Biochemist: The target is a RelE/StbE family mRNA interferase toxin from Candidatus Beckwithbacteria: MTGKTVKIEFSSAFSRHLKKLNPQIRKKLPALMVIFSGDPFHRRLKTHKLTGKLKDKYTFSLAPNLRIVFTFIDNNQTALFIDIGAHNQVYR

The starting design is a 65-residue minibinder: SREARIAHLKAARDIFRKLAEVFRAPAEFEEDRETEQDKEDDREKARELEGMEAEAQRLLDIVLA

Structure prediction before any mutation:
Amino acid sequence: MTGKTVKIEFSSAFSRHLKKLNPQIRKKLPALMVIFSGDPFHRRLKTHKLTGKLKDKYTFSLAPNLRIVFTFIDNNQTALFIDIGAHNQVYR
Amino acid sequence: SREARIAHLKAARDIFRKLAEVFRAPAEFEEDRETEQDKEDDREKARELEGMEAEAQRLLDIVLA
């Protein structure tokens, strides 16, 4: 472990979906992002790498049927949050 | 450790600020048009997040003192 934190950036699609999330789910996001910044693979996040047409992208759990898709940029120093949605919506 | 705590507080402060910025930004597209109640709800959420940002900064100032 490097002791570094990962910087987080948002796509415009992520920002639009964030504003429309259920408030109860949305209020969980700040704490999860703090956990993510310290360790994107922290056990609570259930992060995994995607395959197929989404290879080189990852997803982590925001709620039981709601996931965030992200990718690493800037030599893995930054994570770009690409989108939020239900499992079948983020994998299309 | 002190260094890990500093890094954690900086990350938290920056995250709260970034989230607040989302709720203060106006809708960019017509299909995302917001009612006046939606705009007030967004401002309230931004204020809450800005409060959390300020608290993280206060704690950071204490640790760095």
């Amino acid at each position: 472990m490097t002791g570094k934190t990962v910087k987080i950036e948002f796509s415009s699609a992520f920002s639009r979906h964030l504003k429309k999330l259920n408030p109860q789910i949305r209020k969980k996001l700040p704490a999860l992002m703090v956990i993510f910044s310290g360790d994107p693979f922290h056990r609570r996040l259930k992060t995994h790498k995607l395959t197929g047409k989404l290879k080189d992208k990852y997803t982590f759990s925001l709620a039981p049927n709601l996931r965030i898709v992200f990718t690493f940029i800037d030599n893995n120093q930054t994570a770009l949050f690409i989108d939020i949605g239900a499992h079948n919506q983020v994998y299309r | 450790s002190r260094e890990a705590r500093i890094a954690h507080l900086k990350a938290a402060r920056d995250i709260f600020r970034k989230l607040a910025e989302v709720f203060r930004a106006p809708a960019e597209f017509e299909e995302d048009r917001e009612t006046e109640q939606d705009k007030e709800d967004d401002r309230e959420k931004a204020r809450e997040l800005e409060g959390m940002e300020a608290e993280a900064q206060r704690l950071l100032d204490i640790v760095l003192a």

Where do they meet?

Structural biologist: Every structure and verdict here is a computed prediction, not a measurement. The binder's first helix lies across a hydrophobic patch that includes target Ile8, Phe10, Pro30, Met33 and Val34. Its loop and second helix face the target's positively charged Arg16, Lys19 and Arg26.

Biochemist: What does F23K/A25Y do?

Structural biologist: Binder Phe23, in the first helix, rests against target Lys19 and Arg26, while the loop's Ala25 makes a backbone hydrogen bond to that lysine. The variant scores far below the start. No reliable complex emerges, but a new lysine may be repelled here, and tyrosine may crowd the loop.

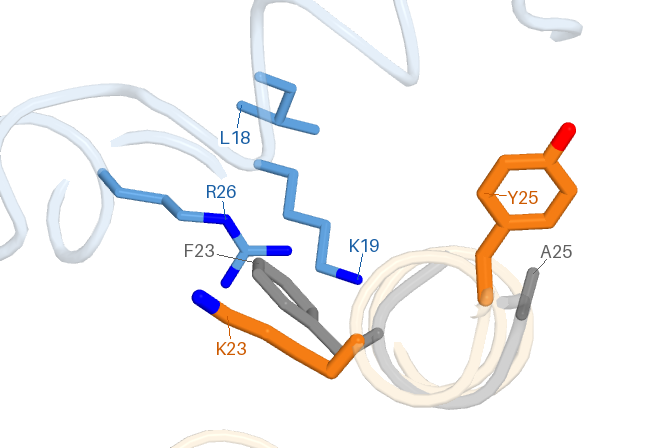
F23K/A25Y near target Lys19 and Arg26, with old side chains gray, new ones orange and target residues blue. Only one of the repeated predictions is pictured each time, with dashes for its possible hydrogen bonds; some don't hold up in repeat predictions, and the text doesn't count them.

Biochemist: And K18W/L19F/F23D?

Structural biologist: Besides Phe23, this replaces binder Lys18, which lies along target Ile8, Glu9 and Phe10, pairing with the glutamate, and binder Leu19, which touches target Phe10, Pro30 and Met33. It is a much poorer predicted binder. Its placement is uncertain; losing a salt bridge and adding bulky rings could both hurt.

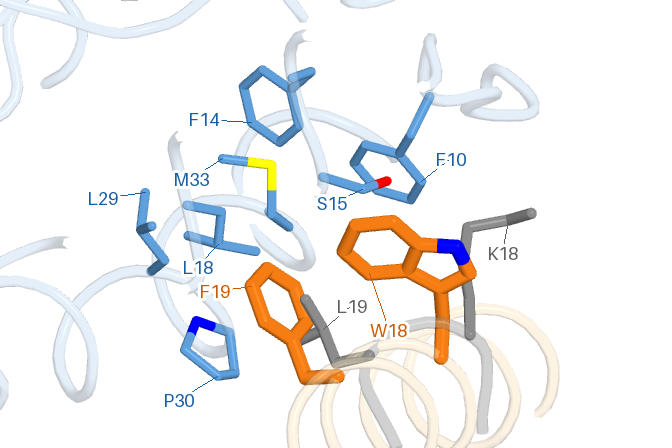
K18W/L19F beside target Phe10, Pro30 and Met33.

Biochemist: What about F23E/A27P?

Structural biologist: Binder Phe23 leans on target Lys19 and Arg26; the loop's Ala27 has no lasting contact. This scores above the start and becomes the best design so far. Binder Glu23 forms a salt bridge with target Arg26 and a backbone hydrogen bond to Lys19. Charge pairing probably helps, though proline may also stiffen the loop.

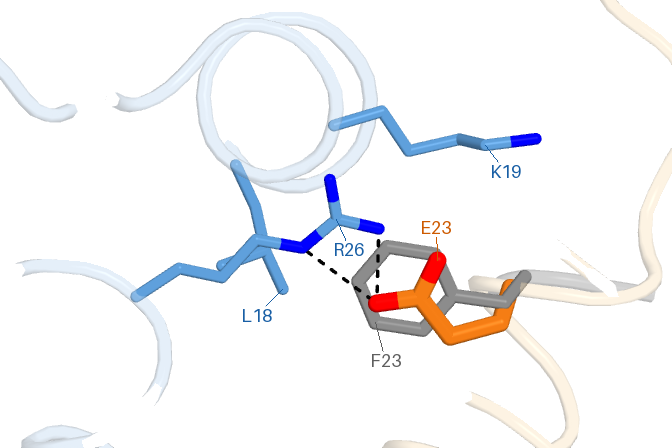
F23E beside target Leu18, Lys19 and Arg26.

Biochemist: How does H8V/F16S/E34D fare?

Structural biologist: Binder His8 grazes target Thr5, Phe16 covers target Pro30 and Val34, and the loop's Glu34 pairs with target Lys19. The variant is far less likely to bind, by the model. With no dependable pose, I can only suspect lost hydrophobic cover or aspartate's shorter reach.

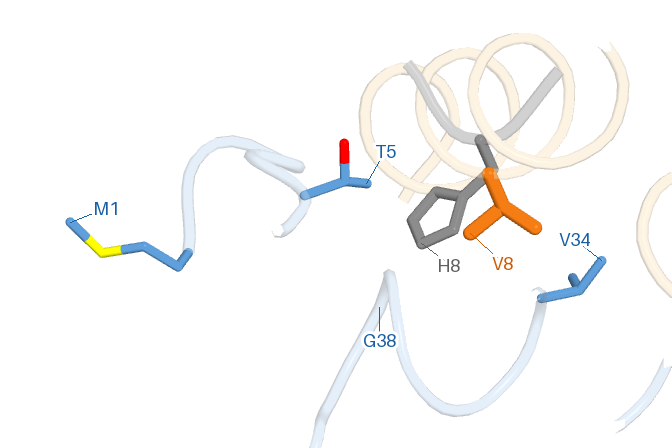
H8V near target Met1, Thr5 and Val34.

Biochemist: And E23F/D61T?

Structural biologist: Binder Glu23 pairs with target Arg26; Asp61, in the binder's second helix, has no regular partner. This scores below the best design so far. Phenylalanine again rests on target Lys19 and Arg26 without the salt bridge, suggesting that glutamate suits these surroundings better.

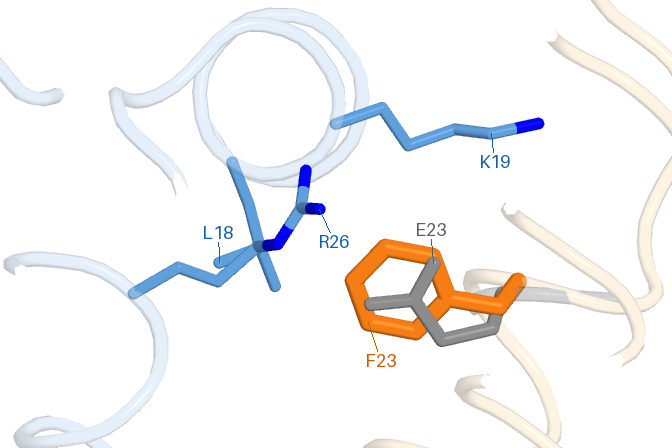
E23F beside target Leu18, Lys19 and Arg26.

Biochemist: What happens with V22S/E34D/D42A?

Structural biologist: Binder Val22 sits against target Phe10 and Lys19, and binder Glu34 and Asp42 both pair with that lysine. The result is a far poorer predicted binder. It cannot be placed reliably; serine plausibly gives up hydrophobic packing while the other edits disturb charge pairing.

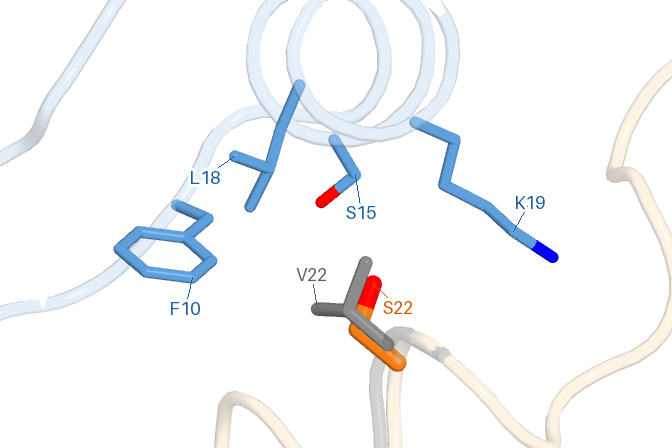
V22S, overlaid on the earlier pose, near target Phe10 and Lys19.

Biochemist: And H8N/K18S?

Structural biologist: Binder His8 brushes target Thr5, while binder Lys18 pairs with target Glu9 and lies against Phe10. It scores far below the best design so far. No trustworthy pose results, but serine lacks both the charge and the length that probably make lysine useful.

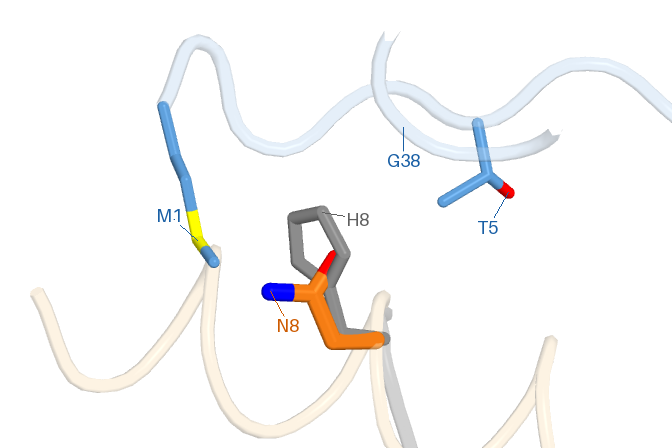
H8N, overlaid on the earlier pose, near target Met1 and Thr5.

Biochemist: What of A11Q/K45E?

Structural biologist: Binder Ala11 touches target Thr5, and the second helix's Lys45 lies against the like-charged target Arg26. By the model, binding is much less likely. Binder Gln11 reaches target Ser37 and the Val6 backbone, and binder Glu45 and Glu48 pair with target Lys27. Yet binder Ile15 leaves target Ile8, so the new polar contacts may cost hydrophobic fit.

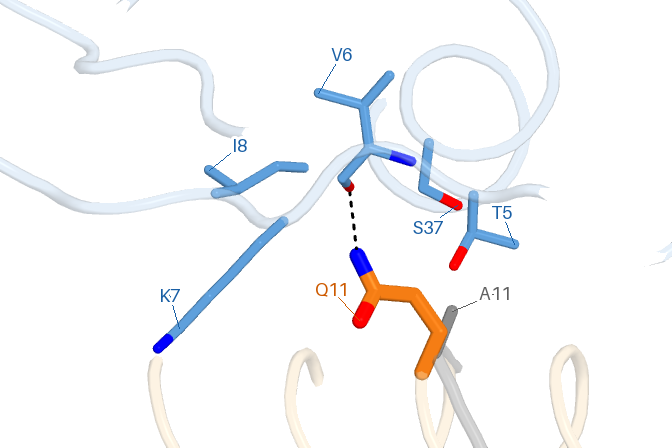
A11Q among target Thr5, Val6, Ile8 and Ser37.

Biochemist: How about H8E/E34Y/K45H?

Structural biologist: Binder His8 skims target Thr5, Glu34 pairs with target Lys19, and Lys45 abuts target Arg26. This scores about level with the best design so far, which stays. Tyrosine hydrogen-bonds to target Lys19 and histidine meets Lys27, while binder Asp32 loses its salt bridges to target Arg16 and Lys20. Gains and losses may cancel.

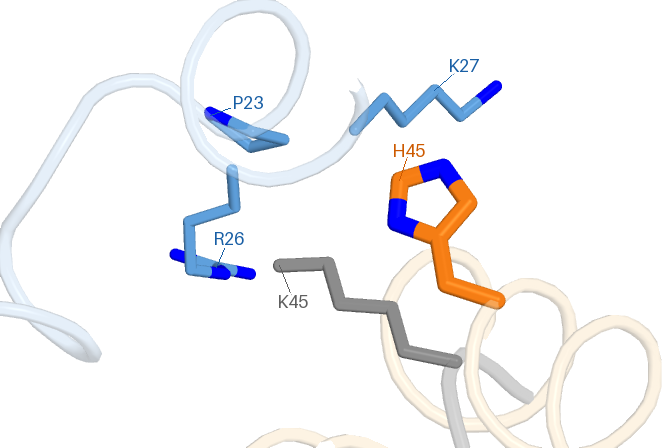
K45H near target Pro23, Arg26 and Lys27.

Biochemist: And D42N/A65Q?

Structural biologist: Binder Asp42, in the second helix, pairs with target Lys19; the terminal Ala65 has no stable contact. This is a better predicted binder, and both edits carry forward. Binder Asn42 only brushes target Lys19 and Arg26, while binder Val22 regains target Leu18. Perhaps the charge is dispensable with other acids nearby, but the contacts don't clearly explain the gain.

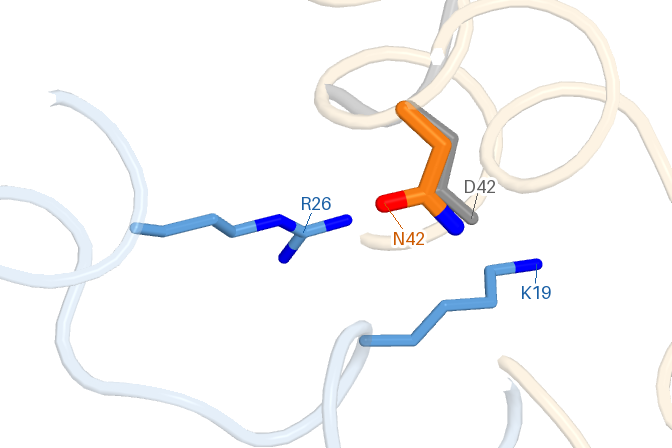
D42N beside target Lys19 and Arg26.

Biochemist: What does D32E/N42D do?

Structural biologist: The binder loop's Asp32 pairs with target Arg16 and Lys20, while Asn42 hardly reaches the target. The variant scores far below the best design so far. Binder Glu32 keeps both pairings, Asp42 recovers target Lys19, and target Arg16 switches from binder Glu31 to Glu28. These contacts leave so large a drop unexplained.

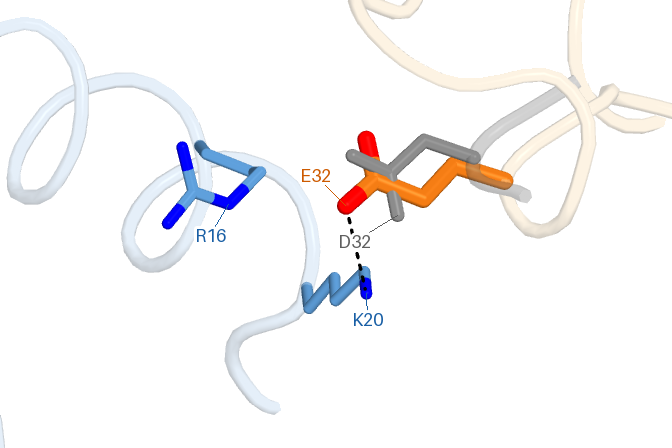
D32E beside target Arg16 and Lys20.

Biochemist: And F16S/K45E?

Structural biologist: Binder Phe16 covers target Pro30 and Val34, and Lys45 adjoins target Arg26. This is much less likely to bind, by the model. Glutamate pairs with target Lys27, but serine holds no contact, and binder Ala11, Ile15 and Val22 each lose some packing. Removing the ring may loosen the first helix, though either edit could contribute.

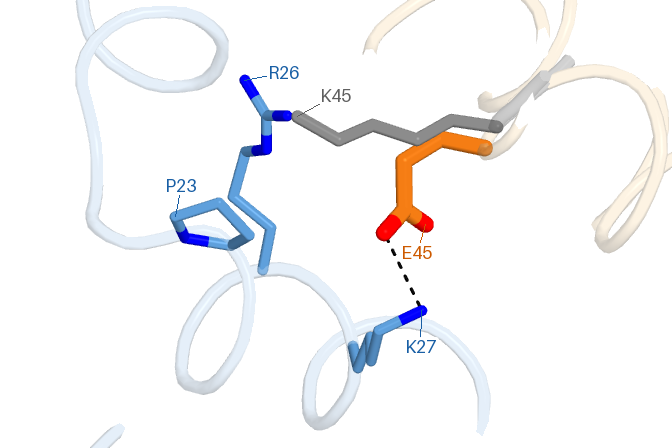
K45E near target Pro23, Arg26 and Lys27.

Biochemist: What about A11I/K45S?

Structural biologist: Binder Ala11 meets target Thr5, and Lys45 meets target Arg26. The edits give a much poorer predicted binder. Isoleucine keeps the threonine contact, serine scarcely reaches the arginine, and binder Ile15, Phe16 and Val22 lose target Ile8, Val34 and Leu18, respectively. Bulk at binder position 11 may push the helix away.

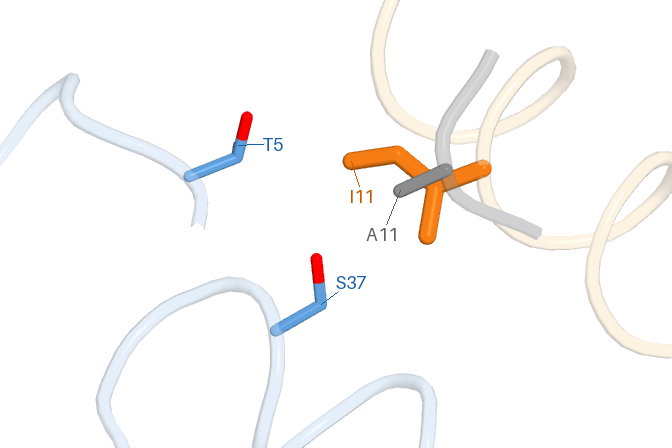
A11I beside target Thr5 and Ser37.

Biochemist: And V22Q/A25D/K45Y?

Structural biologist: Binder Val22 nestles among target Phe10, Ser15, Leu18 and Lys19; binder Ala25 hydrogen-bonds to that lysine, and Lys45 flanks target Arg26. It scores far below the best design so far. There is no convincing pose, though polar glutamine may fit valine's niche badly.

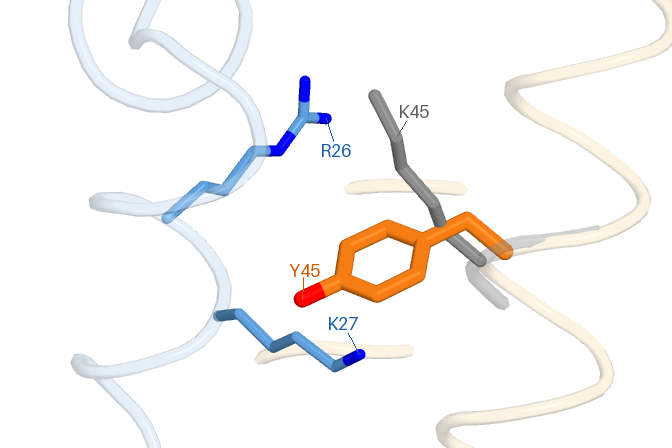
K45Y, overlaid on the earlier pose, near target Arg26 and Lys27.

Biochemist: How does A4N/V22S/M52F do?

Structural biologist: Binder Val22 fills that niche, while Ala4 and Met52 lightly touch target Gly3 and Pro30, respectively. Binding is far less likely, by the model. The pose is again uncertain. Every polar replacement of Val22 accompanies a large drop, suggesting its hydrophobicity matters, although none comes alone.

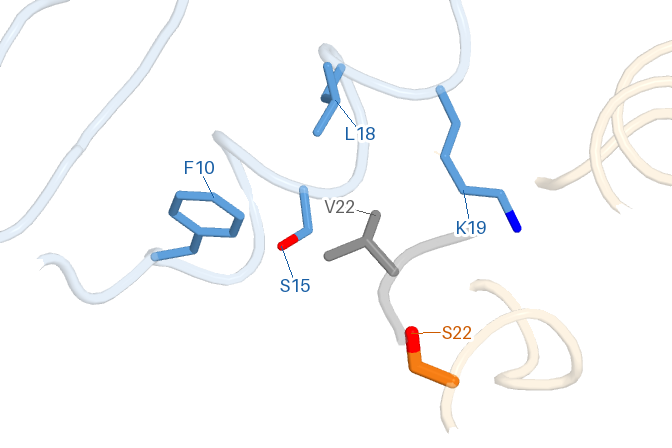
V22S, overlaid on the earlier pose, among target Phe10, Ser15, Leu18 and Lys19.

Biochemist: And D14E/E23F/K45F?

Structural biologist: Binder Asp14 has no persistent contact, Glu23 pairs with target Arg26, and binder Lys45 sits against that same arginine. This scores above the best design so far and replaces it. Binder Phe23 contacts target Leu18, Lys19 and Arg26, while binder Phe45 spans target Arg26, Lys27 and Pro30. Binder Asn42 now hydrogen-bonds to the arginine, and Glu14 stays unengaged.

E23F accompanies a drop when Lys45 is present, so context seems to matter. Glutamate may offset that lysine's charge; without the lysine, rings can instead cover the hydrocarbon stems of the target's basic side chains.

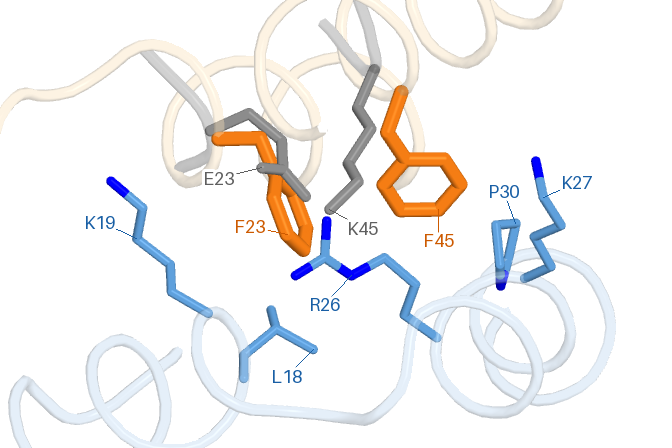
E23F/K45F beside target Lys19, Arg26, Lys27 and Pro30.

Biochemist: What happens with L19W/A25Q?

Structural biologist: Binder Leu19 touches target Phe10, Pro30 and Met33, and Ala25 has its backbone bond to target Lys19. This is a far poorer predicted binder. Glutamine preserves that bond. Tryptophan gains target Leu18 and Leu29 but loses Pro30, and binder Val22 loses target Leu18, so the large ring may disrupt neighbouring packing.

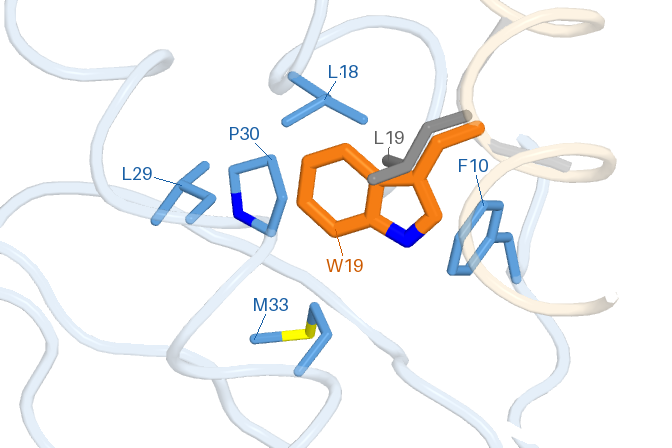
L19W among target Phe10, Leu18, Leu29, Pro30 and Met33.

Biochemist: And H8E/L49V?

Structural biologist: Binder His8 now lies against target Met1 and Thr5 and hydrogen-bonds to the Thr2 backbone; binder Leu49 touches target Pro30. The variant is about as likely to bind, by the model, and is not kept. Glutamate merely grazes target Thr5, and valine Pro30, suggesting that the original contacts contribute little.

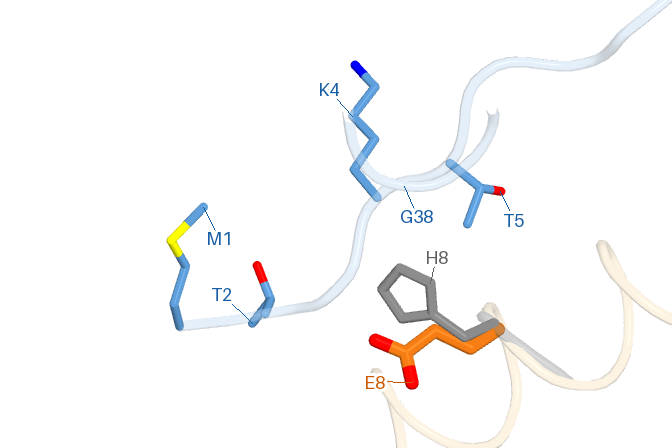
H8E near target Met1, Thr2 and Thr5.

Biochemist: What about H8I/F23L?

Structural biologist: Binder His8 meets the target's N-terminus, and Phe23 contacts target Leu18, Lys19 and Arg26. This scores roughly even with the best design so far, which stands. Isoleucine rests on target Met1 and Val34, while leucine only skims target Lys19 and Arg26. Packing gained in one place may offset packing lost in the other.

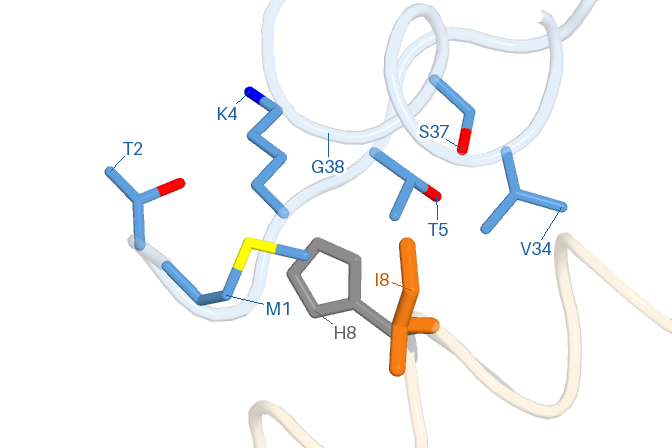
H8I near target Met1, Thr5 and Val34.

Biochemist: Which design is best overall?

Structural biologist: The one carrying D14E/A27P/D42N/K45F/A65Q, with Phe23 restored. It is a far better predicted binder than the start, with a confidently modelled interface: SREARIAHLKAAREIFRKLAEVFRAPPEFEEDRETEQDKEDNREFARELEGMEAEAQRLLDIVLQ

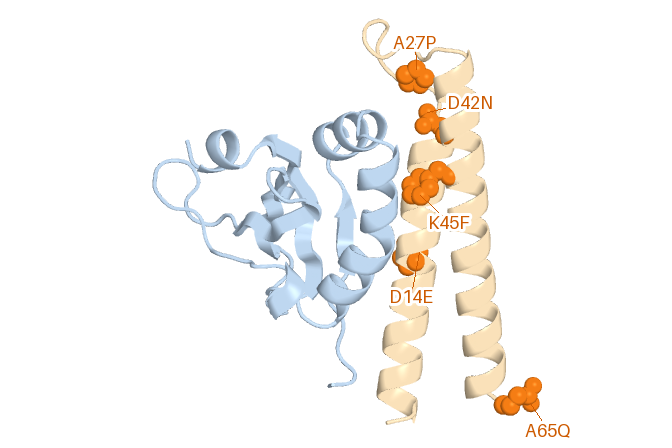
The final complex, with the target pale blue, the binder pale orange and side chains differing from the start as orange spheres.

Biochemist: What does this target want from a binder?

Structural biologist: The predictions favor a hydrophobic helix face, with binder Ile15, Phe16, Leu19 and Val22 covering target Ile8, Phe10, Leu18, Pro30, Met33 and Val34. Alongside it, they favor a small residue at binder position 11 and a lysine at 18 to pair with target Glu9. An acidic binder loop, with Glu31, Asp32 and Glu34, complements target Arg16, Lys19 and Lys20. Around target Arg26, the preferred binder combination is Phe23, neutral Asn42 and Phe45, though leucine at 23 appears tolerable. Binder positions 8 and 49 also allow some variation.

Because the edits come in groups, individual blame is an inference. Still, the predictions argue against polar residues at binder positions 16 and 22, extra bulk at 11 and 19, and losing Lys18. Added salt bridges do not appear to compensate for disturbed hydrophobic packing.